# Side-chain replacements in a nanobody against a DUF1971 protein

The target was a DUF1971 domain-containing protein from an uncultured Roseobacter species, and the binder was a nanobody (VHH). The starting design had no well-defined way of sitting on the target, so none of its contacts could be trusted. All structures and binding outcomes here were computed, and none was measured in an assay.

Target sequence: MPEGLQKYRETPPFTADDVPPSLLRDHATKEGVWACVCVTDGRISLHIVDDDVEQMHELSSGEKYLVAPMLRHRVALSEDAVFHIEFLQKALESDDDPHD

Starting nanobody: QVQLQESGGGLVQPGGSLRLSCIASGRTPSTYLLGWFRQVPGKERTFVSGIELKDDSTYYVNSVKGRFTISRDRAKNTVYLQMNSLKPEDTAVYYCAAEISFGAADYWGQGTQVTVSS

The two are predicted to dock like this:
């Protein structure tokens, strides 16, 4: 986990029956937004797409994968997959630094 | 197509309160999240607070927990951000955002300025 990330949102669980369609197509988060794919049951194939190169990461129950901002990706689900998404951003600058 | 209209910004002294409103209008398919982001000049927009429309779960960044409260009126398609105990560091343009495509803030309002200064 990159330093300074703060989770600000955790979705309810998704299944093959209610997974948002945008997750099944190539998509990316906005600048400054990390997304963590968190699998609780079944399997998910996470496809990372960078120009012409595609990498696949298989995630099983209990596994997580942190997707960087603006990185194109999509998921493919087994019929029994259950997962949720955590969204993170870098925390605002701390006031506890006594510089100046 | 969804249109968002913010209101309620202004100038307030430290410790003061403001209530932001955001009215969503137009035809909307399922919306996953309504919420607020804020932007300080020279920096990216950052999440402040949001409400999941599936189950009304609410989210807050740590710097506003206990001071800001998000709520909504389903009948009016309106989300509110009650901002109490305002600090100078809360000064920013506040944007209402709607998430129609999951994981993306697809629609934004025009922004409303909140200035906390003595």
């Amino acid at each position: 986990m990159p330093e300074g990330l703060q989770k600000y949102r955790e979705t309810p669980p998704f299944t093959a029956d209610d997974v948002p369609p945008s997750l099944l197509r190539d998509h990316a988060t906005k600048e400054g937004v990390w997304a963590c794919v968190c699998v609780t049951d079944g399997r998910i194939s996470l496809h990372i797409v960078d120009d012409d190169v595609e990498q696949m990461h298989e995630l099983s129950s209990g596994e997580k994968y942190l997707v960087a901002p603006m990185l194109r990706h999509r998921v493919a689900l087994s019929e029994d997959a259950v997962f949720h998404i955590e969204f993170l951003q870098k925390a605002l600058e701390s006031d506890d630094d006594p510089h100046d | 197509q969804v249109q968002l209209q913010e209101s309620g910004g202004g100038l307030v002294q430290p410790g003061g309160s403001l209530r932001l409103s955001c009215i969503a209008s137009g035809r909307t398919p399922s919306t996953y999240l309504l919420g607020w982001f804020r932007q300080v000049p020279g920096k990216e927009r950052t999440f402040v607070s949001g409400i999941e429309l599936k189950d009304d779960s609410t989210y807050y960044v740590n710097s506003v927990k206990g001071r800001f409260t998000i709520s909504r009126d389903r009948a009016k398609n309106t989300v509110y951000l009650q901002m109490n105990s305002l600090k100078p560091e809360d000064t920013a343009v506040y944007y209402c955002a709607a998430e129609i495509s999951f994981g993306a803030a697809d629609y934004w309002g025009q922004g409303t300025q909140v200035t906390v200064s003595s």

Residues are numbered sequentially along each chain, without an antibody numbering scheme. Every replacement was made in the nanobody, and each mutant was built from and compared with the best design so far.

## Leucine 33 to arginine

Replacing leucine 33 with arginine in CDR1, the first binding loop, gave a poorer predicted binder. A compact hydrophobic side chain became long and positively charged. Neither version had a reliable pose, so no particular contact could be blamed, and Leu33 stayed.

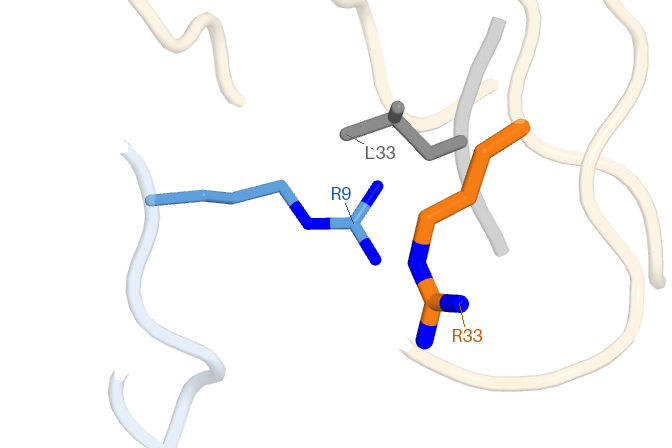
Leucine 33 to arginine near the target's Arg9, with the old side chain in gray, the new one in orange and target residues in blue. Only one of the repeated predictions is pictured each time, with dashes for its possible hydrogen bonds; some don't hold up in repeat predictions, and the text doesn't count them.

## Glutamate 52 to isoleucine

With glutamate 52 changed to isoleucine in CDR2, the modelled interaction got weaker. The replacement traded a negative charge for a branched hydrocarbon. The nanobody's position remained uncertain, leaving no contacts to explain the result, and Glu52 was kept.

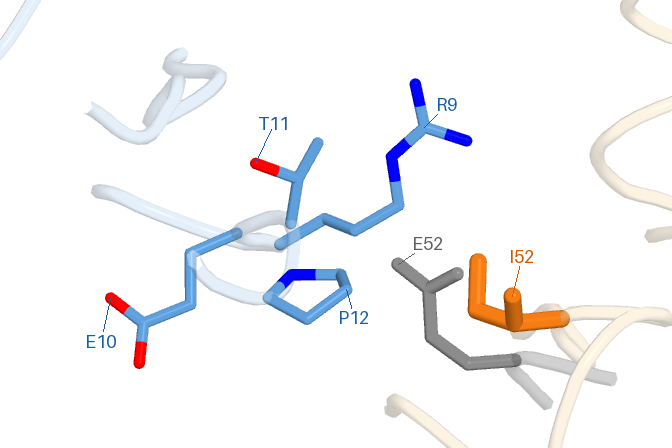
Glutamate 52 to isoleucine, with the target's Arg9, Glu10, Thr11 and Pro12.

## Glutamate 99 to tryptophan

The mutant taking glutamate 99 to tryptophan, in CDR3, was a poorer predicted binder. Tryptophan offers a broad surface for packing, but it needs room and cannot form a salt bridge. With no settled pose, it was unclear whether bulk or charge mattered, and the replacement was dropped.

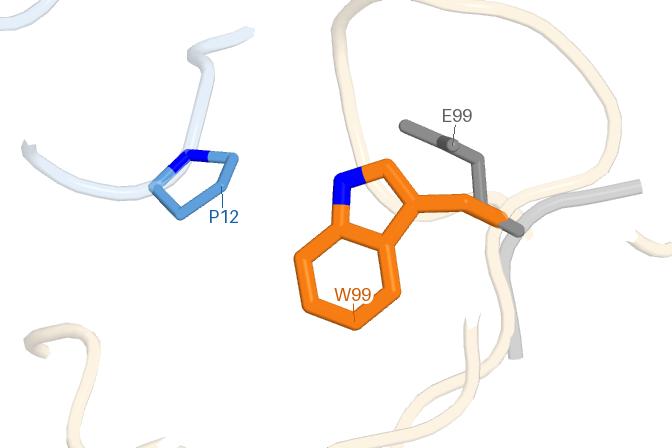
Glutamate 99 to tryptophan near the target's Pro12, with the old binder laid onto the new pose.

## Tyrosine 32 to tryptophan

Changing tyrosine 32 to tryptophan in CDR1 left the modelled interaction about as strong as before. Tyr32 had had no dependable placement, whereas Trp32 rested against the target's Pro20. Aromatic rings often stack well on proline, but this contact brought no clear advantage, so the starting design remained the best so far.

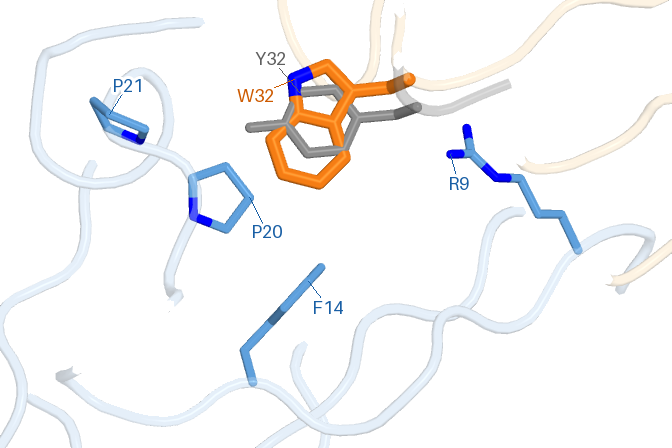
Tyrosine 32 to tryptophan, with the target's Arg9, Phe14, Pro20 and Pro21.

## Leucine 33 to glutamine

Turning leucine 33 to glutamine weakened the modelled interaction. Glutamine is polar but neutral, so the earlier result at this CDR1 position was probably about more than arginine's charge. The pose was again unresolved, and the mutant was set aside.

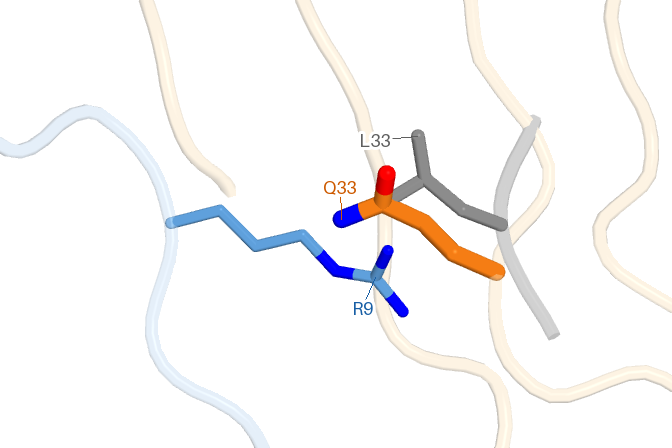
Leucine 33 to glutamine, shown with the target's Arg9.

## Leucine 33 to aspartate

Leucine 33 to aspartate produced a poorer predicted binder, with no reliable pose before or after. Positive, neutral polar and negative side chains had now all fared worse than leucine. That pattern suggested a preference for a hydrophobic residue here, and Leu33 was retained.

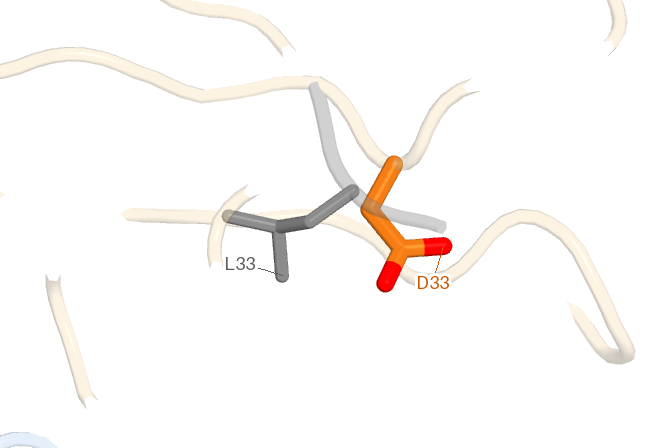
Leucine 33 to aspartate, with the old binder laid onto the new pose and no target residue close enough to draw.

## Glutamate 99 to tyrosine

The replacement of glutamate 99 with tyrosine made the modelled interaction weaker. Like tryptophan, tyrosine put an uncharged ring where CDR3 had carried an acid, and its hydroxyl was apparently no substitute. No trustworthy contacts emerged to test that reading, and Glu99 stayed.

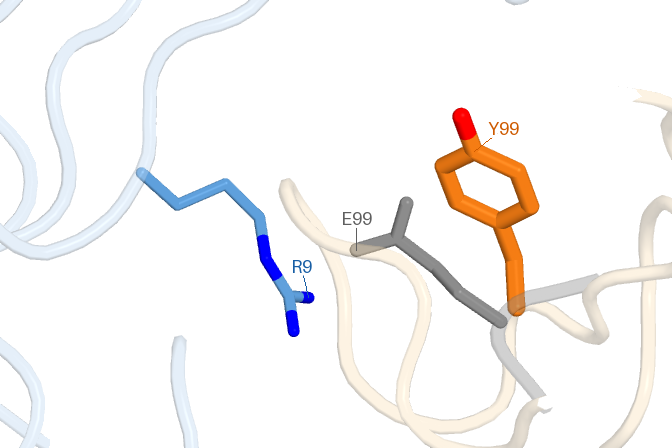
Glutamate 99 to tyrosine, shown with the target's Arg9.

## Glutamate 99 to proline and glycine 103 to alanine

Together, glutamate 99 to proline and glycine 103 to alanine made a poorer predicted binder. Both restrict the CDR3 backbone, since proline closes a ring onto it and alanine allows fewer conformations than glycine. The pose stayed undefined and the two effects could not be separated. Neither replacement was kept.

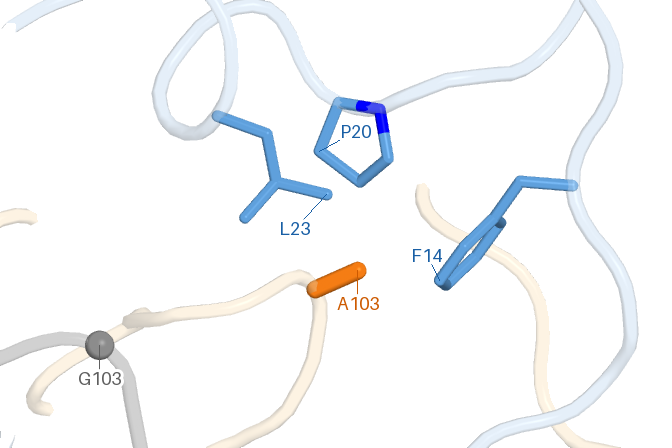
Glycine 103 to alanine, with the target's Phe14, Pro20 and Leu23 and the old binder laid onto the new pose.

## Aspartate 55 to isoleucine and phenylalanine 102 to proline

When aspartate 55 went to isoleucine and phenylalanine 102 to proline, the modelled interaction got stronger. The previously unplaced nanobody now had a defined pose. In CDR2, Ile55 only grazed the target's Pro12. In CDR3, Pro102 nestled against the target's Leu23, in a helix, and Phe87, in a strand.

Proline's nonpolar ring suits such hydrophobic neighbours and may also have steadied the loop, although neither replacement could be credited alone. Both were carried forward in the new best design so far.

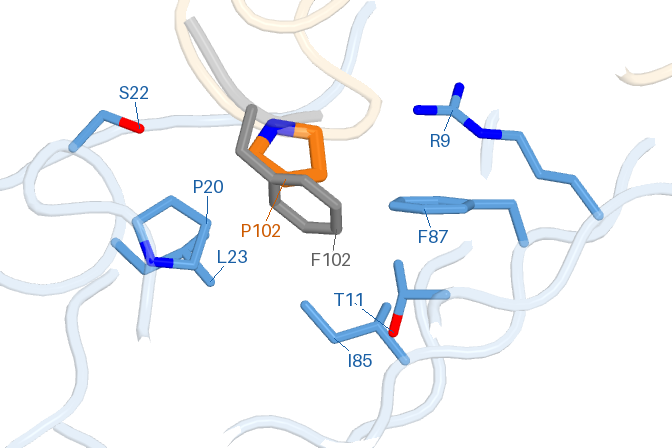
Phenylalanine 102 to proline, among target residues including Pro20, Ser22, Leu23 and Phe87.

## Serine 101 to leucine and glycine 103 to glutamate

Combining serine 101 to leucine with glycine 103 to glutamate gave a much poorer predicted binder. Ser101 had hydrogen-bonded to the target's Ser22 and leaned on its His27, while Gly103 had made a backbone-to-backbone hydrogen bond with the target's Lys30. The mutant lost its defined pose altogether. Leucine has no hydroxyl, and glutamate adds bulk and charge where there had been no side chain, so either could have been responsible. Both were discarded.

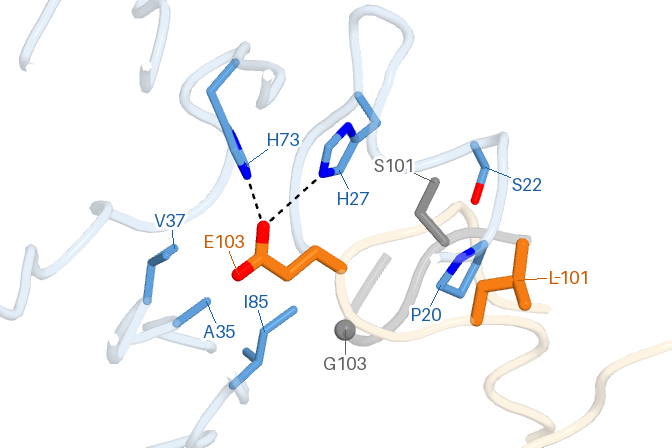
Serine 101 to leucine and glycine 103 to glutamate, with target residues including Ser22, His27, Ala35, His73 and Ile85.

## Serine 101 to threonine

Serine 101 to threonine yielded a better predicted binder. Thr101 preserved the hydrogen bond to the target's Ser22 and the contact with its His27, and now also packed against Ser22. Threonine retains a hydroxyl while adding a methyl group, which plausibly gave a closer fit.

Elsewhere, the nanobody's Tyr32 gained packing with the target's Phe14, and its Leu33 with the target's Arg9, although the backbone of its Ile100 lost a hydrogen bond to the target's Ser22. This mutant became the best design so far.

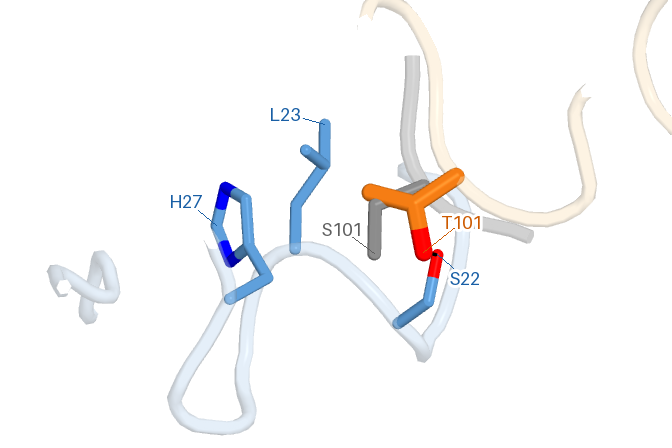
Serine 101 to threonine, with the target's Ser22, Leu23 and His27.

## Glycine 103 to glutamate

On its own, glycine 103 to glutamate made the modelled interaction far weaker. In place of glycine's backbone hydrogen bond with the target's Lys30, Glu103 reached among the target's Leu23, His27, Thr29, Ala35, Ile85 and Phe87, hydrogen-bonding to its His27 and His73.

The pose shifted. The nanobody's Glu52 gained a salt bridge with the target's Arg9, but its Phe47 lost packing with that arginine. Its Arg45 also lost a backbone hydrogen bond to the target's Lys30, and its Thr101 came off the target's His27. Making room for a side chain, particularly a charged one in partly hydrophobic surroundings, probably cost more than the new contacts returned. Gly103 stayed.

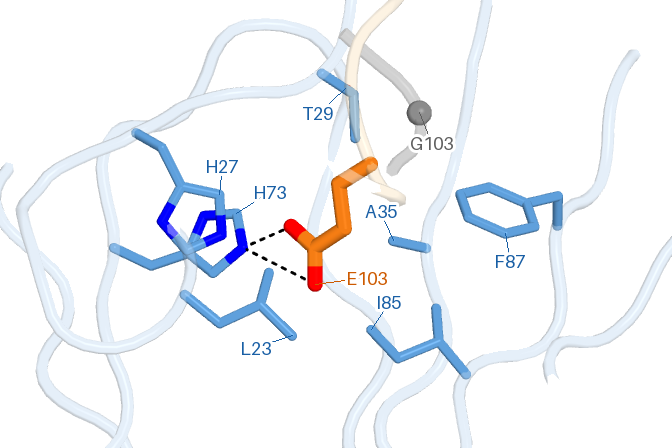
Glycine 103 to glutamate, among the target's Leu23, His27, Thr29, Ala35, His73, Ile85 and Phe87.

## Glycine 103 to tyrosine

The mutant with glycine 103 changed to tyrosine was a much poorer predicted binder. The pose that had joined Gly103 to the backbone of the target's Lys30 gave way to an uncertain one. Since an uncharged ring also fared badly, the likely requirement was glycine's small size or backbone freedom. The replacement was not kept.

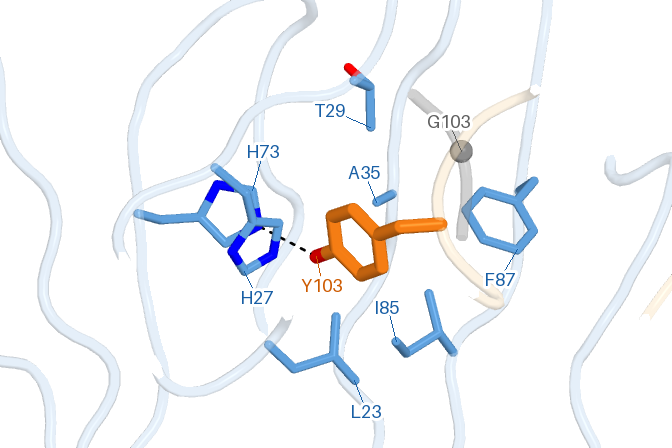
Glycine 103 to tyrosine, with target residues including Leu23, His27, Thr29, His73 and Phe87.

## Glutamate 99 to glutamine

After glutamate 99 was changed to glutamine, the modelled interaction became much weaker. Glu99 had formed a salt bridge with Arg9 on a target strand, and with Gln99 the nanobody could no longer be placed reliably. Glutamine has nearly the same shape as glutamate but no charge, which pointed to the charge as the important feature. That also fitted the earlier results with tryptophan, tyrosine and proline, and Glu99 remained.

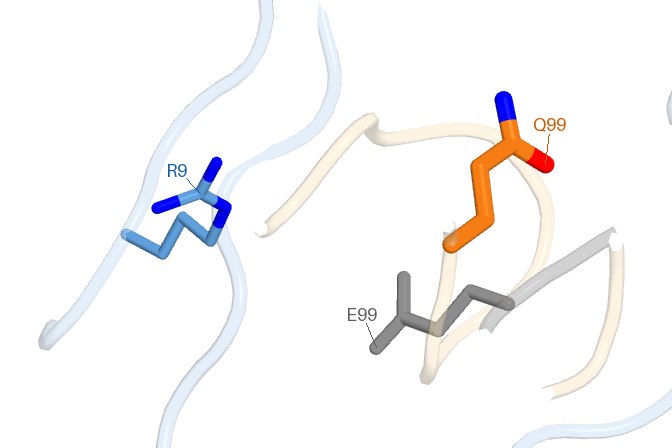
Glutamate 99 to glutamine, beside the target's Arg9.

## Threonine 101 to glutamine

Threonine 101 to glutamine resulted in a far poorer predicted binder. Thr101 had fitted against the target's Ser22 and His27, hydrogen-bonding to the serine, whereas the mutant had no dependable pose. Glutamine can form hydrogen bonds too, but holds its polar group farther from the backbone. The site seemed to prefer a short side chain with a hydroxyl, and Thr101 was retained.

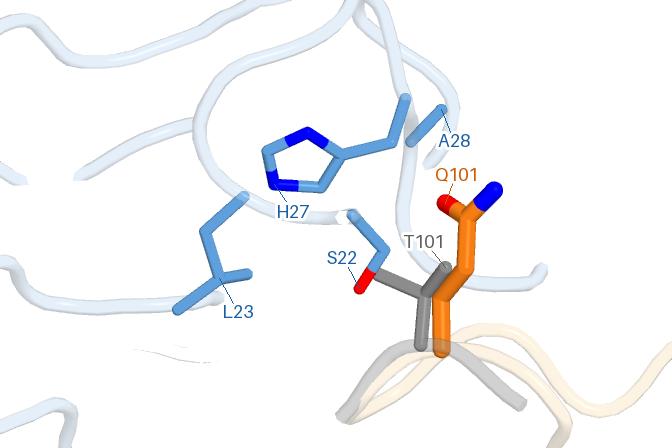
Threonine 101 to glutamine, with the target's Ser22, Leu23, His27 and Ala28.

## Isoleucine 100 to threonine

Exchanging isoleucine 100 for threonine in CDR3 made the modelled interaction much stronger. Both residues only brushed the target's Ser22, so direct contacts did not explain the gain.

The differences lay elsewhere. The nanobody's Glu52 formed a salt bridge with the target's Arg9, and its Tyr59 packed against the target's Tyr8. Meanwhile its Tyr32, Thr46 and Phe47 lost packing with the target's Phe14, Gln89 and Arg9, respectively. A smaller, more polar residue may have let the loop settle differently and reseated the nanobody slightly. Thr100 was carried forward in the new best design so far.

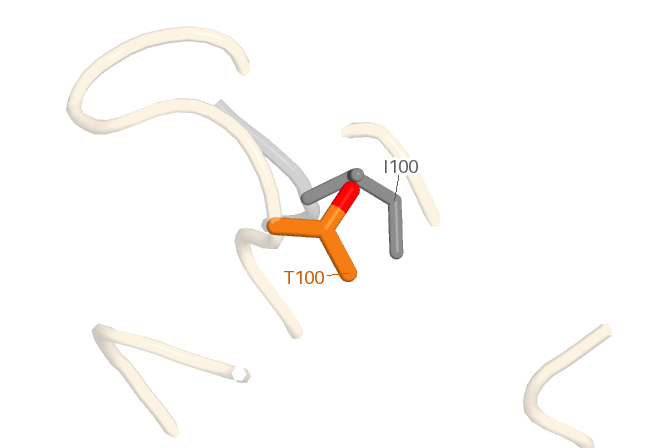
Isoleucine 100 to threonine, with no target residue near enough to be drawn.

## Threonine 100 to tyrosine

Taking threonine 100 to tyrosine gave a poorer predicted binder. Like threonine, tyrosine made only glancing contact with the target's Ser22. The nanobody's Glu99 gained a salt bridge with the target's Lys30, but its Arg45 lost the backbone hydrogen bond to that lysine, and its Tyr59 left the target's Tyr8. Threonine had now outperformed both larger residues, suggesting that compactness helped indirectly, and it stayed.

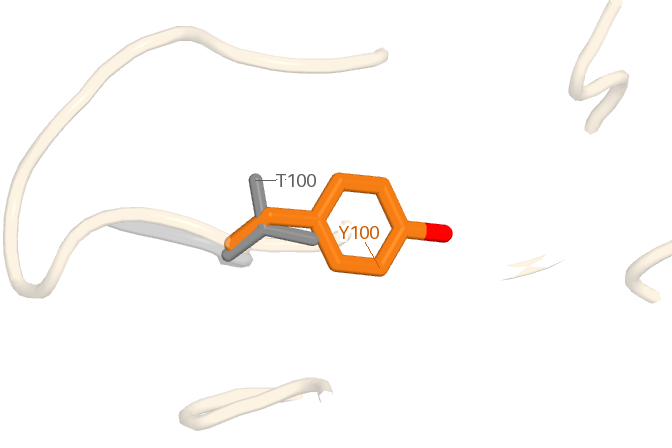
Threonine 100 to tyrosine, with no target residue within drawing distance.

## Lysine 54 to arginine and proline 102 to phenylalanine

With lysine 54 changed to arginine and proline 102 to phenylalanine, the modelled interaction got far weaker. In CDR2, Lys54 had made no lasting contact, and Arg54 merely skimmed the target's Pro12 and Phe14. Phe102 kept proline's contacts with the target's Pro20, Leu23 and Phe87, extended to its Thr11, Phe14 and Ile85, and made a backbone hydrogen bond to its Ser22.

However, the nanobody's Phe37 and Arg45 lost their hold on the target's Lys30, and its Thr101 lost the hydrogen bond to the target's Ser22. The larger ring may have displaced these contacts, though its effect was not isolated from that of Arg54. Neither replacement was kept.

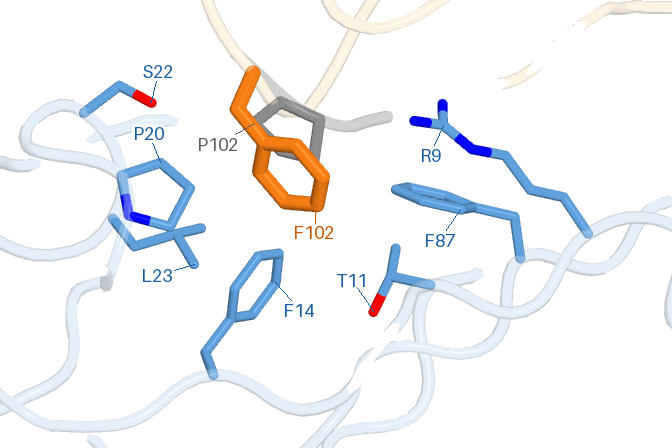
Proline 102 to phenylalanine, among target residues including Thr11, Phe14, Pro20, Ser22, Leu23 and Phe87.

## The final design

The best design overall combined aspartate 55 to isoleucine, isoleucine 100 to threonine, serine 101 to threonine and phenylalanine 102 to proline. It was a far better predicted binder than the starting design and had a well-defined modelled interface.

Final nanobody: QVQLQESGGGLVQPGGSLRLSCIASGRTPSTYLLGWFRQVPGKERTFVSGIELKIDSTYYVNSVKGRFTISRDRAKNTVYLQMNSLKPEDTAVYYCAAETTPGAADYWGQGTQVTVSS

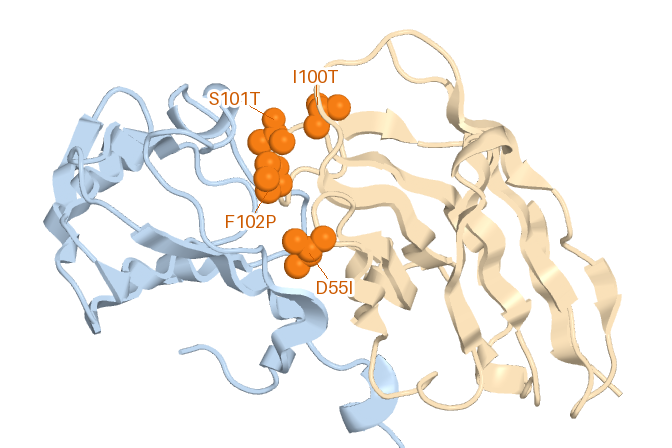
The whole final complex, with the target in pale blue, the nanobody in pale orange and the side chains that differ from the start as orange spheres.

## What this target wants from a binder

The predictions favored negative charge around the target's Arg9, supplied by the nanobody's Glu99 and Glu52, with hydrophobic Leu33 and aromatic Tyr59 packed alongside. In CDR3 they favored compact residues. The nanobody's Thr101 offered a short hydroxyl-bearing side chain to the target's Ser22, its Pro102 covered the target's Pro20, Leu23 and Phe87, and its Gly103 bonded to the backbone of the target's Lys30. Threonine was preferred at nanobody position 100 despite making little contact.

The nanobody's Tyr32 and Ile55 added packing on the target's Pro20 and Pro12, respectively. Its framework took part too, although those positions were never varied. The nanobody's Phe37, Arg45 and Trp108 met the target's Lys30, its Phe47 met the target's Tyr8 and Gln89, and its Lys43 formed a salt bridge with the target's Asp95.

The predictions disfavored removing the charge at nanobody positions 52 and 99, putting polar residues at 33, and enlarging residues 100, 101 or 103 beyond those of the final design. Extra contacts at one position were a poor guide when they came at the expense of those holding the target's Ser22, His27 and Lys30.